# Substitutions in a minibinder against a T9SS type A sorting domain

An arginine projects from a strand of the target, a T9SS type A sorting domain-containing protein from Cytophagales, and meets both acidic and basic side chains of a 94-residue minibinder. The site also includes nonpolar strand residues and neighboring loops.

Target sequence: MAGASLRVYPNPTPTGQLLLELSGFCTATQLAVLDGLGRVVATKTLPATTGVVTHSLDLPRVATGVYLLRLTKADGAETRRLVRE

Starting binder sequence: SEEEYERQLEEAERALAELINVYKGKNFTAKEAVEMFKGMLEYLARRVSPRVLREVIRRRSEKVIRYLRENYPDFKEYEKELEEFIEEILRKYQ

Co-folded model of the target and the binder:
């Protein structure tokens, strides 16, 4: 993935609170969090930005387990696995 | 105790068996399916003993991999990294 980078922390997350550090996301980005059953449990639209920005994300009252973070933008998609402890 | 081992093993086997059902019911990409599998293994590694982890991987990993290979045309691009991940997780949690 040239030109864009995404860091997500902490992972694992013991509280469900996450920080998303985005660089190079110059179009609006659709964020979805999927649970271990593949259900979407959170969504957020992140506006286009310049430079490096940090967004907070709270996973809503979700059980411990594995989750996927799916980011979709005009020029592609990003995937990260997350663990909720 | 042997009772706790059996309980954890049953729990871990159910989790991996359910993963295939999740794949059948959802429209994942190959990358997403592989990441879900890796995440499940990381989750189990923190919940169950290393003895349980080794046994459930031995019993179930090839079934999940076979499903991915048969149902996700792009899986071959990720197969080596997944196999390396499994080797690493077994080394880390022993």
């Amino acid at each position: 993935m040239a030109g864009a980078s995404l860091r997500v922390y902490p992972n694992p997350t013991p509280t469900g609170q996450l920080l998303l550090e985005l660089s190079g996301f110059c179009t609006a980005t659709q964020l979805a969090v999927l649970d271990g059953l593949g259900r979407v449990v959170a969504t957020k639209t992140l506006p286009a930005t310049t430079g490096v920005v940090t967004h907070s994300l709270d996973l809503p009252r979700v059980a411990t387990g594995v989750y996927l973070l799916r980011l979709t933008k005009a020029d592609g998609a990003e995937t990260r696995r997350l663990v909720r402890e | 105790s042997e009772e706790e081992y059996e309980r954890q093993l049953e729990e871990a086997e159910r989790a991996l068996a359910e993963l295939i059902n999740v794949y059948k019911g959802k429209n994942f990409t190959a990358k997403e399916a592989v990441e879900m599998f890796k995440g499940m293994l990381e989750y189990l590694a923190r919940r169950v003993s290393p003895r349980v982890l080794r046994e459930v991987i031995r019993r179930r990993s090839e079934k999940v991999i076979r499903y991915l290979r048969e149902n996700y045309p792009d899986f071959k691009e990720y197969e080596k990294e997944l196999e390396e991940f499994i080797e690493e997780i077994l080394r880390k949690y022993q």

That arginine is target Arg81. The binder engages the site mainly through helix 2, with further contacts from helix 1 and the connecting loop. All structures and binding effects here, however credible, are computed rather than measured. Each step is compared with the baseline, the best design up to that point. Residues belong to the binder unless marked as the target's.

## 1. Glu32→Gly

Glu32→Gly ranks far worse than the starting design. The helix 2 glutamate forms a salt bridge with target Arg70 and rests against target Leu68 and Thr79. Glycine offers neither interaction and tends to loosen helices, which may explain why no reliable complex emerges.

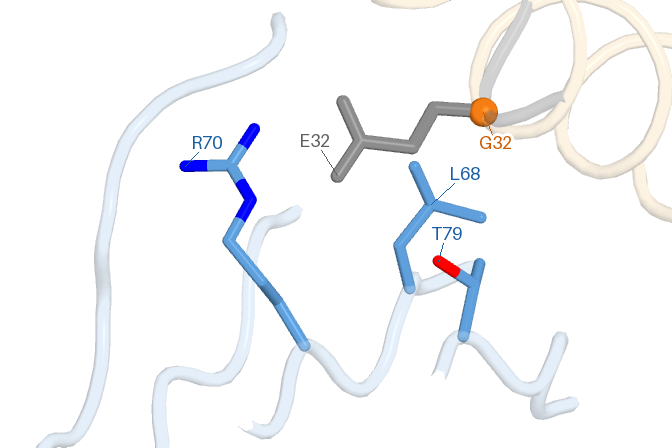
Glu32→Gly overlaid on the earlier pose, with the old residue gray, the new one orange, and target Leu68, Arg70 and Thr79 blue. In every panel, a dashed line is a polar contact in that particular model; the discussion ignores those that don't recur across predictions.

## 2. Gly39→Met

Gly39→Met is computed to be unfavorable. This helix 2 glycine only grazes target Val66, Arg81 and Val83, whereas methionine lies against target Val66, Tyr67 and Leu68. The binder shifts, apparently to accommodate the bulk. Met40 gains target Leu37, but Lys26, Phe28 and Glu35 lose target Gly38, Leu68 and Thr79, respectively.

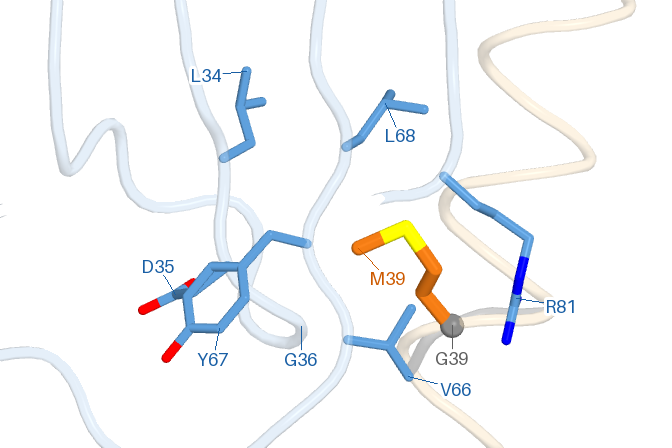
Gly39→Met, with the old binder overlaid on the new pose, near target Val66, Tyr67, Leu68 and Arg81.

## 3. Tyr43→Asp

Tyr43→Asp is predicted to diminish binding sharply. The helix 2 tyrosine covers target Thr64 and Gly65 and hydrogen-bonds to the threonine. The variant cannot be placed with confidence, perhaps because a short, charged aspartate substitutes poorly for a broad ring.

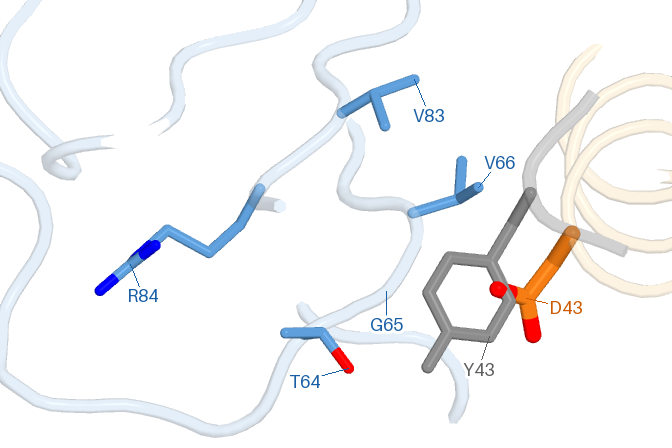
Tyr43→Asp beside target Thr64, Gly65 and Val83.

## 4. Lys38→Arg and Glu42→Ala

Together, Lys38→Arg and Glu42→Ala underperform badly in silico. Both original helix 2 residues touch target Arg81, the lysine bringing a like charge and the glutamate a salt bridge. Keeping the positive charge while removing the negative one plausibly explains the uncertain pose, although neither substitution is tested alone.

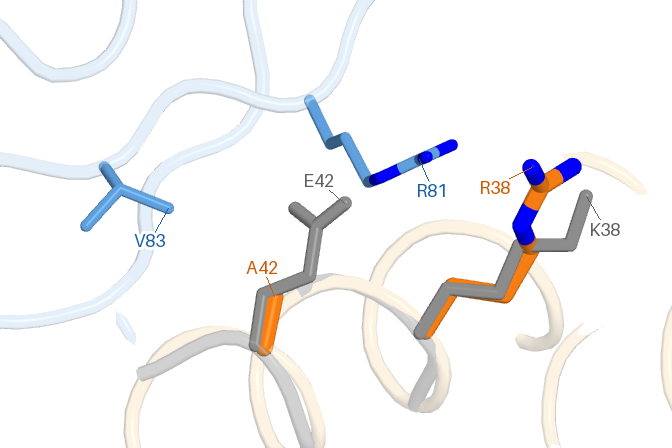
Lys38→Arg and Glu42→Ala overlaid on the earlier pose, with target Arg81 and Val83.

## 5. Lys31→Ser

By the score, Lys31→Ser is far inferior. The lysine, on helix 2, merely brushes target Thr79, yet the serine variant has no dependable placement. The contacts do not explain so large an effect.

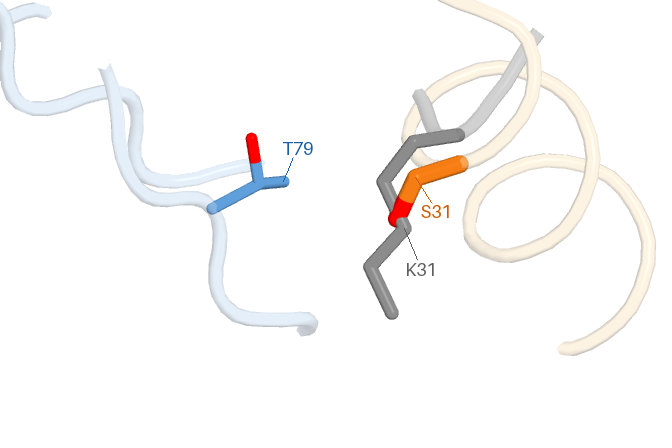
Lys31→Ser near target Thr79.

## 6. Lys26→Arg and Tyr43→Phe

The pair Lys26→Arg and Tyr43→Phe ranks better and becomes the baseline. In the loop, arginine keeps the lysine's contact with target Gly38, adds target Arg39, and hydrogen-bonds to the backbone of target Leu37 and Gly38. Phenylalanine gives up the hydrogen bond to target Thr64 but still covers target Thr64 and Gly65, and now reaches target Val83. The gain could come from arginine's hydrogen-bond donors, the added nonpolar packing, or both.

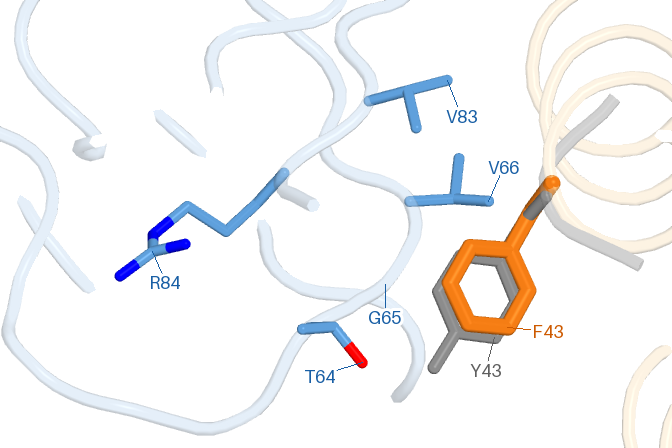
Tyr43→Phe with target Thr64, Gly65 and Val83.

## 7. Val22→Asn

Val22→Asn underperforms the new baseline in silico. The helix 1 valine leans on target Leu37, while asparagine instead hydrogen-bonds to the backbone of target Gly36. Arg26 also trades its packing against target Gly38 and Arg39 for target Leu37. The new polar bond seems not to repay the lost packing.

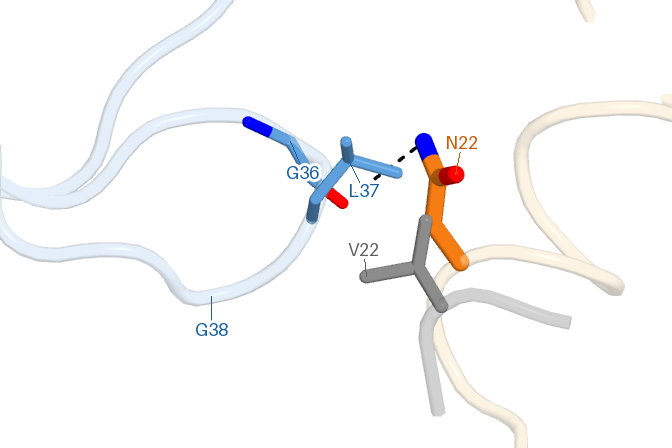
Val22→Asn beside target Gly36, Leu37 and Gly38.

## 8. Glu32→Thr

Glu32→Thr is computed to be strongly unfavorable, leaving the binding mode unresolved. Threonine is short and neutral, so it presumably cannot replace the glutamate's salt bridge to target Arg70.

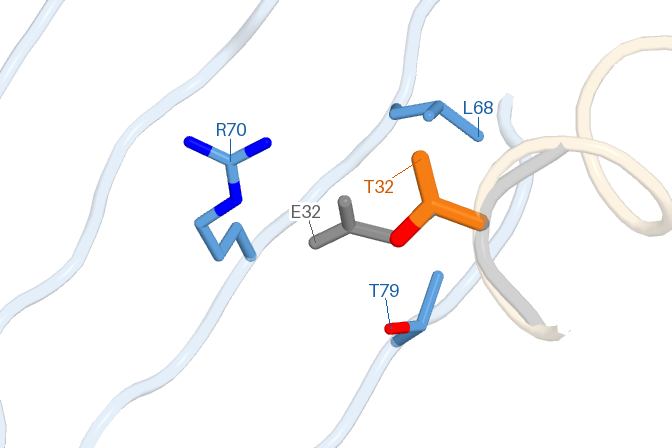
Glu32→Thr overlaid on the earlier pose, with target Leu68, Arg70 and Thr79.

## 9. Phe28→Tyr

With Phe28→Tyr, the design ranks far worse. The loop phenylalanine sits against target Gly38 and Leu68. Tyrosine adds only a hydroxyl, yet no convincing complex results, suggesting that a polar group fits poorly here.

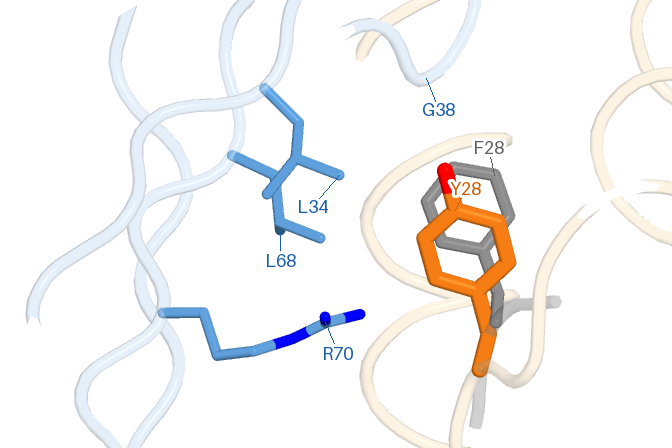
Phe28→Tyr among target Leu34, Gly38, Leu68 and Arg70.

## 10. Arg26→Ile and Phe43→Met

Combining Arg26→Ile with Phe43→Met is predicted to diminish binding greatly. Isoleucine's side chain cannot hydrogen-bond to the backbone of target Leu37 and Gly38, and methionine lacks the ring that covers target Thr64, Gly65 and Val83. Either loss could account for the unreliable pose.

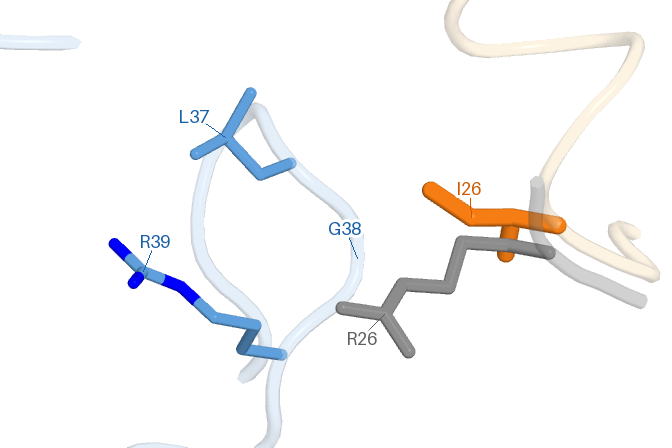
Arg26→Ile near target Leu37, Gly38 and Arg39.

## 11. Val22→Tyr and Phe43→Leu

Val22→Tyr with Phe43→Leu is markedly inferior by the score. Where valine meets target Leu37, the larger tyrosine hardly engages it. Leucine keeps target Thr64 and Val83 but exchanges target Gly65 for Glu85. Arg26 moves its packing from target Gly38 and Arg39 to Leu37, and Glu35 loses target Thr79. The effects of the two substitutions cannot be separated.

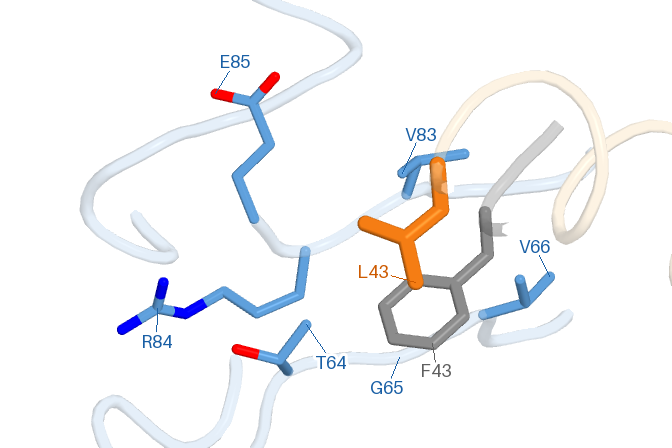
Phe43→Leu with target Thr64, Gly65, Val83 and Glu85.

## 12. Arg26→Phe and Lys31→His

The variant carrying Arg26→Phe and Lys31→His ranks much worse and has no trustworthy pose. Phenylalanine cannot supply arginine's hydrogen bonds to the target loop. However, Lys31 proves sensitive in step 5 despite its marginal contact, so either substitution may be responsible.

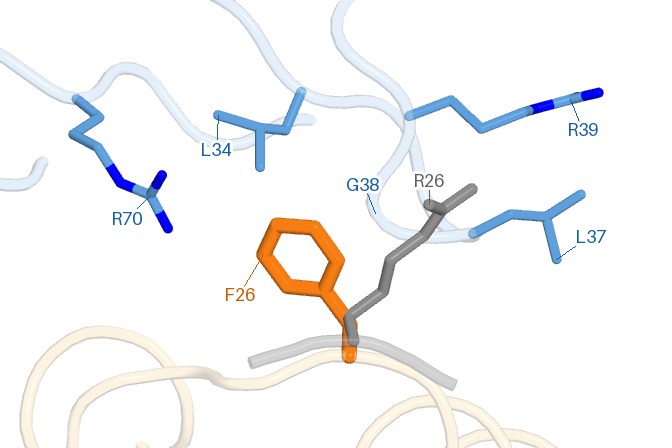
Arg26→Phe beside target Leu37, Gly38 and Arg39.

## 13. Phe28→Trp

Phe28→Trp underperforms in silico. Tryptophan preserves the contacts with target Gly38 and Leu68, but Arg26 no longer rests on target Arg39. The larger ring may disturb the binder loop that carries both positions.

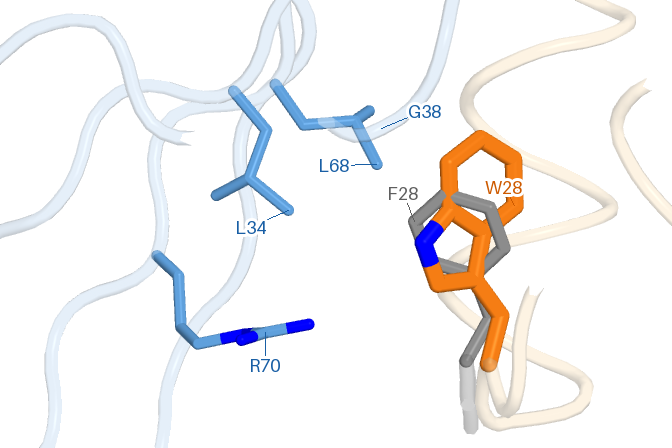
Phe28→Trp among target Leu34, Gly38, Leu68 and Arg70.

## 14. Arg46→Lys

Arg46→Lys is inferior by the score. The helix 2 arginine contacts target Pro12 and forms a salt bridge with target Glu85, while lysine scarcely reaches either. Positive charge alone appears insufficient here.

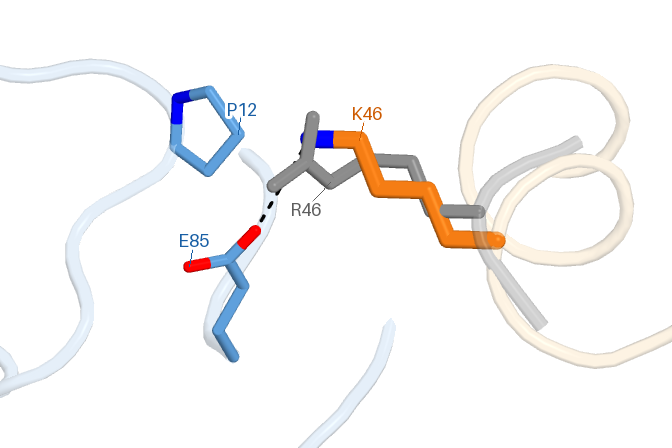
Arg46→Lys near target Pro12 and Glu85.

## 15. Phe28→Asn

Phe28→Asn is computed to be highly unfavorable, and the binder's position becomes uncertain. A small polar amide probably cannot reproduce the ring's nonpolar contact with target Gly38 and Leu68.

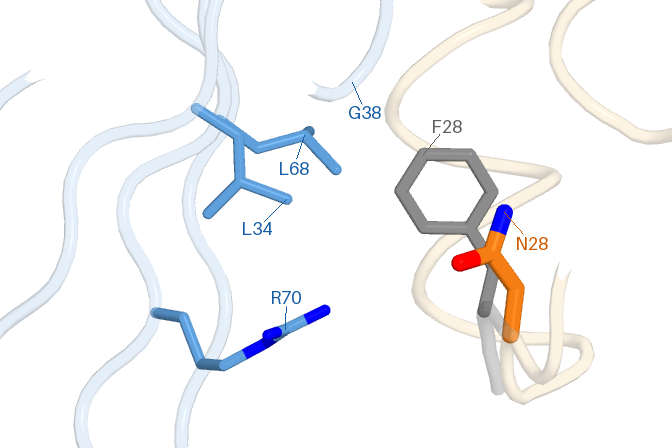
Phe28→Asn overlaid on the earlier pose, with target Leu34, Gly38, Leu68 and Arg70.

## 16. Lys38→Met

Lys38→Met is predicted to boost binding and is carried forward. Methionine retains the packing against target Arg81 without lysine's positive charge, which likely relieves repulsion. Glu35 also gains a hydrogen bond to the backbone of that target arginine.

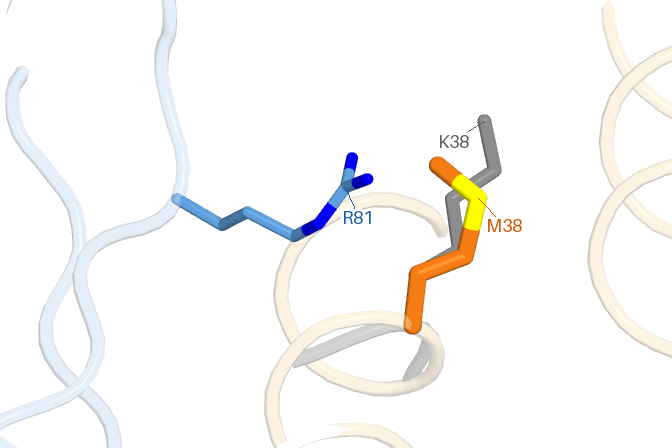
Lys38→Met beside target Arg81.

## 17. Arg46→Ile

Arg46→Ile outperforms the updated baseline in silico and is kept. Like arginine, isoleucine lies against target Pro12 and Glu85, although the salt bridge is gone. Taken with the lysine result, this suggests that packing matters more than charge at this position.

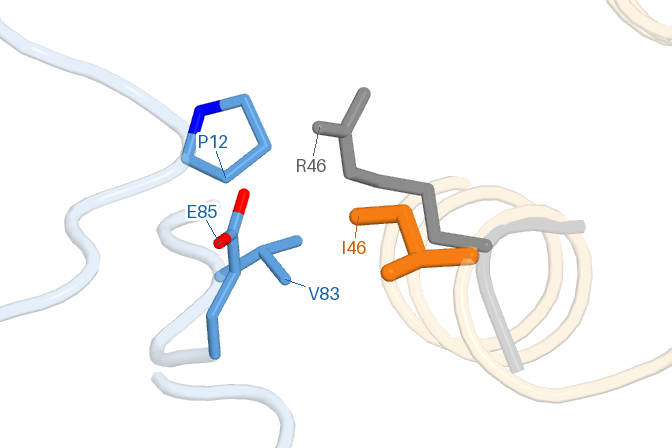
Arg46→Ile with target Pro12, Val83 and Glu85.

## 18. Met40→His

Met40→His ranks about level with the baseline, so methionine stays. Either side chain reaches target Val66 from helix 2, consistent with some tolerance at this position.

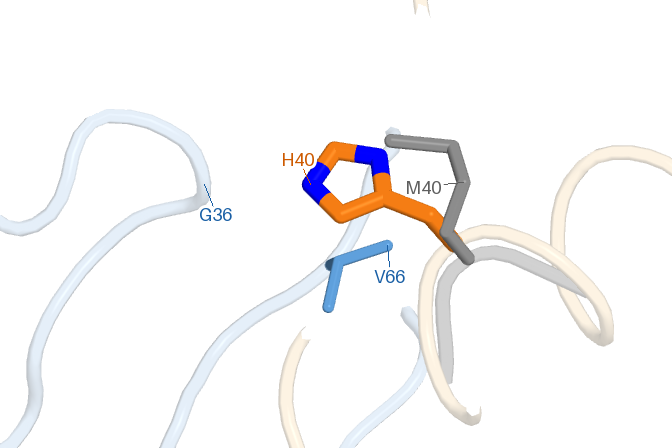
Met40→His near target Gly36 and Val66.

## 19. Glu32→Ser

Glu32→Ser ranks far worse. Like glycine and threonine, serine gives no reliable complex. All three lack the charge to pair with target Arg70 and probably the length to span target Leu68 and Thr79.

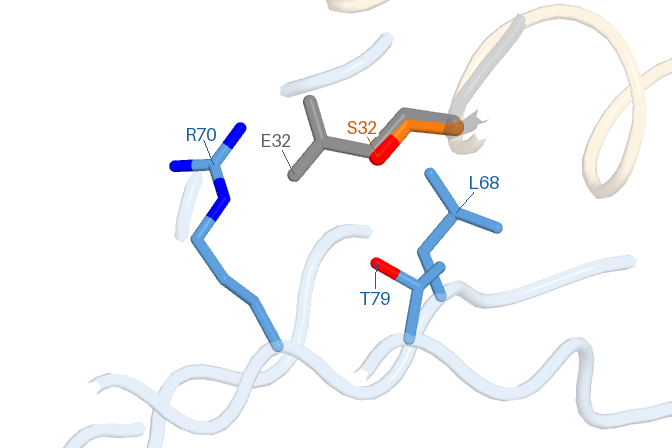
Glu32→Ser overlaid on the earlier pose, with target Leu68, Arg70 and Thr79.

## The resulting design and the target's preferences

The best design comes from step 17 and carries Lys26→Arg, Lys38→Met, Tyr43→Phe and Arg46→Ile. It ranks far better than the start, and its interface is predicted with confidence.

Final binder sequence: SEEEYERQLEEAERALAELINVYKGRNFTAKEAVEMFMGMLEFLAIRVSPRVLREVIRRRSEKVIRYLRENYPDFKEYEKELEEFIEEILRKYQ

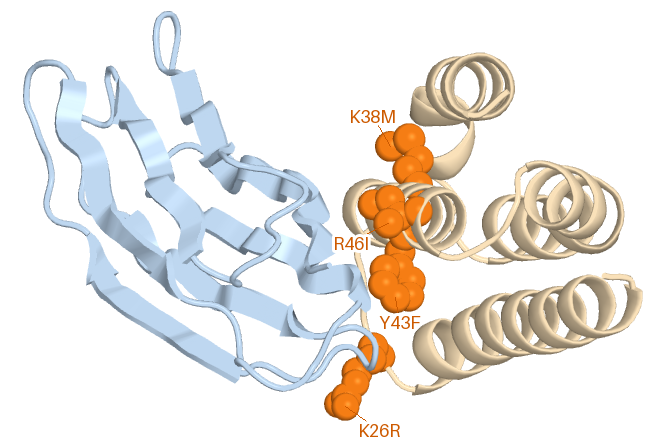
The final complex, with the target pale blue, the binder pale orange, and side chains that differ from the start as orange spheres.

The predictions favor a helix that offers acidic side chains to the target's strand arginines: Glu32 for target Arg70, and Glu35 and Glu42 for target Arg81. Beside the latter, neutral methionine is preferred to lysine at position 38.

Nonpolar packing carries much of the remaining modelled interface. Val22 meets target Leu37, Phe28 and Met36 cover target Leu68, Met36 and Met40 touch target Val66, and Ile46 rests on target Pro12. Arg26, which hydrogen-bonds to the target's loop backbone, and Phe43, which lies across target Thr64 to Val66 and Val83, are favored as a pair.

The predictions argue against short neutral residues at position 32, a polar or larger replacement for Phe28, asparagine at 22, methionine's bulk at 39, aspartate at 43 and lysine at 46. They also favor keeping Lys31, for reasons its contacts do not reveal.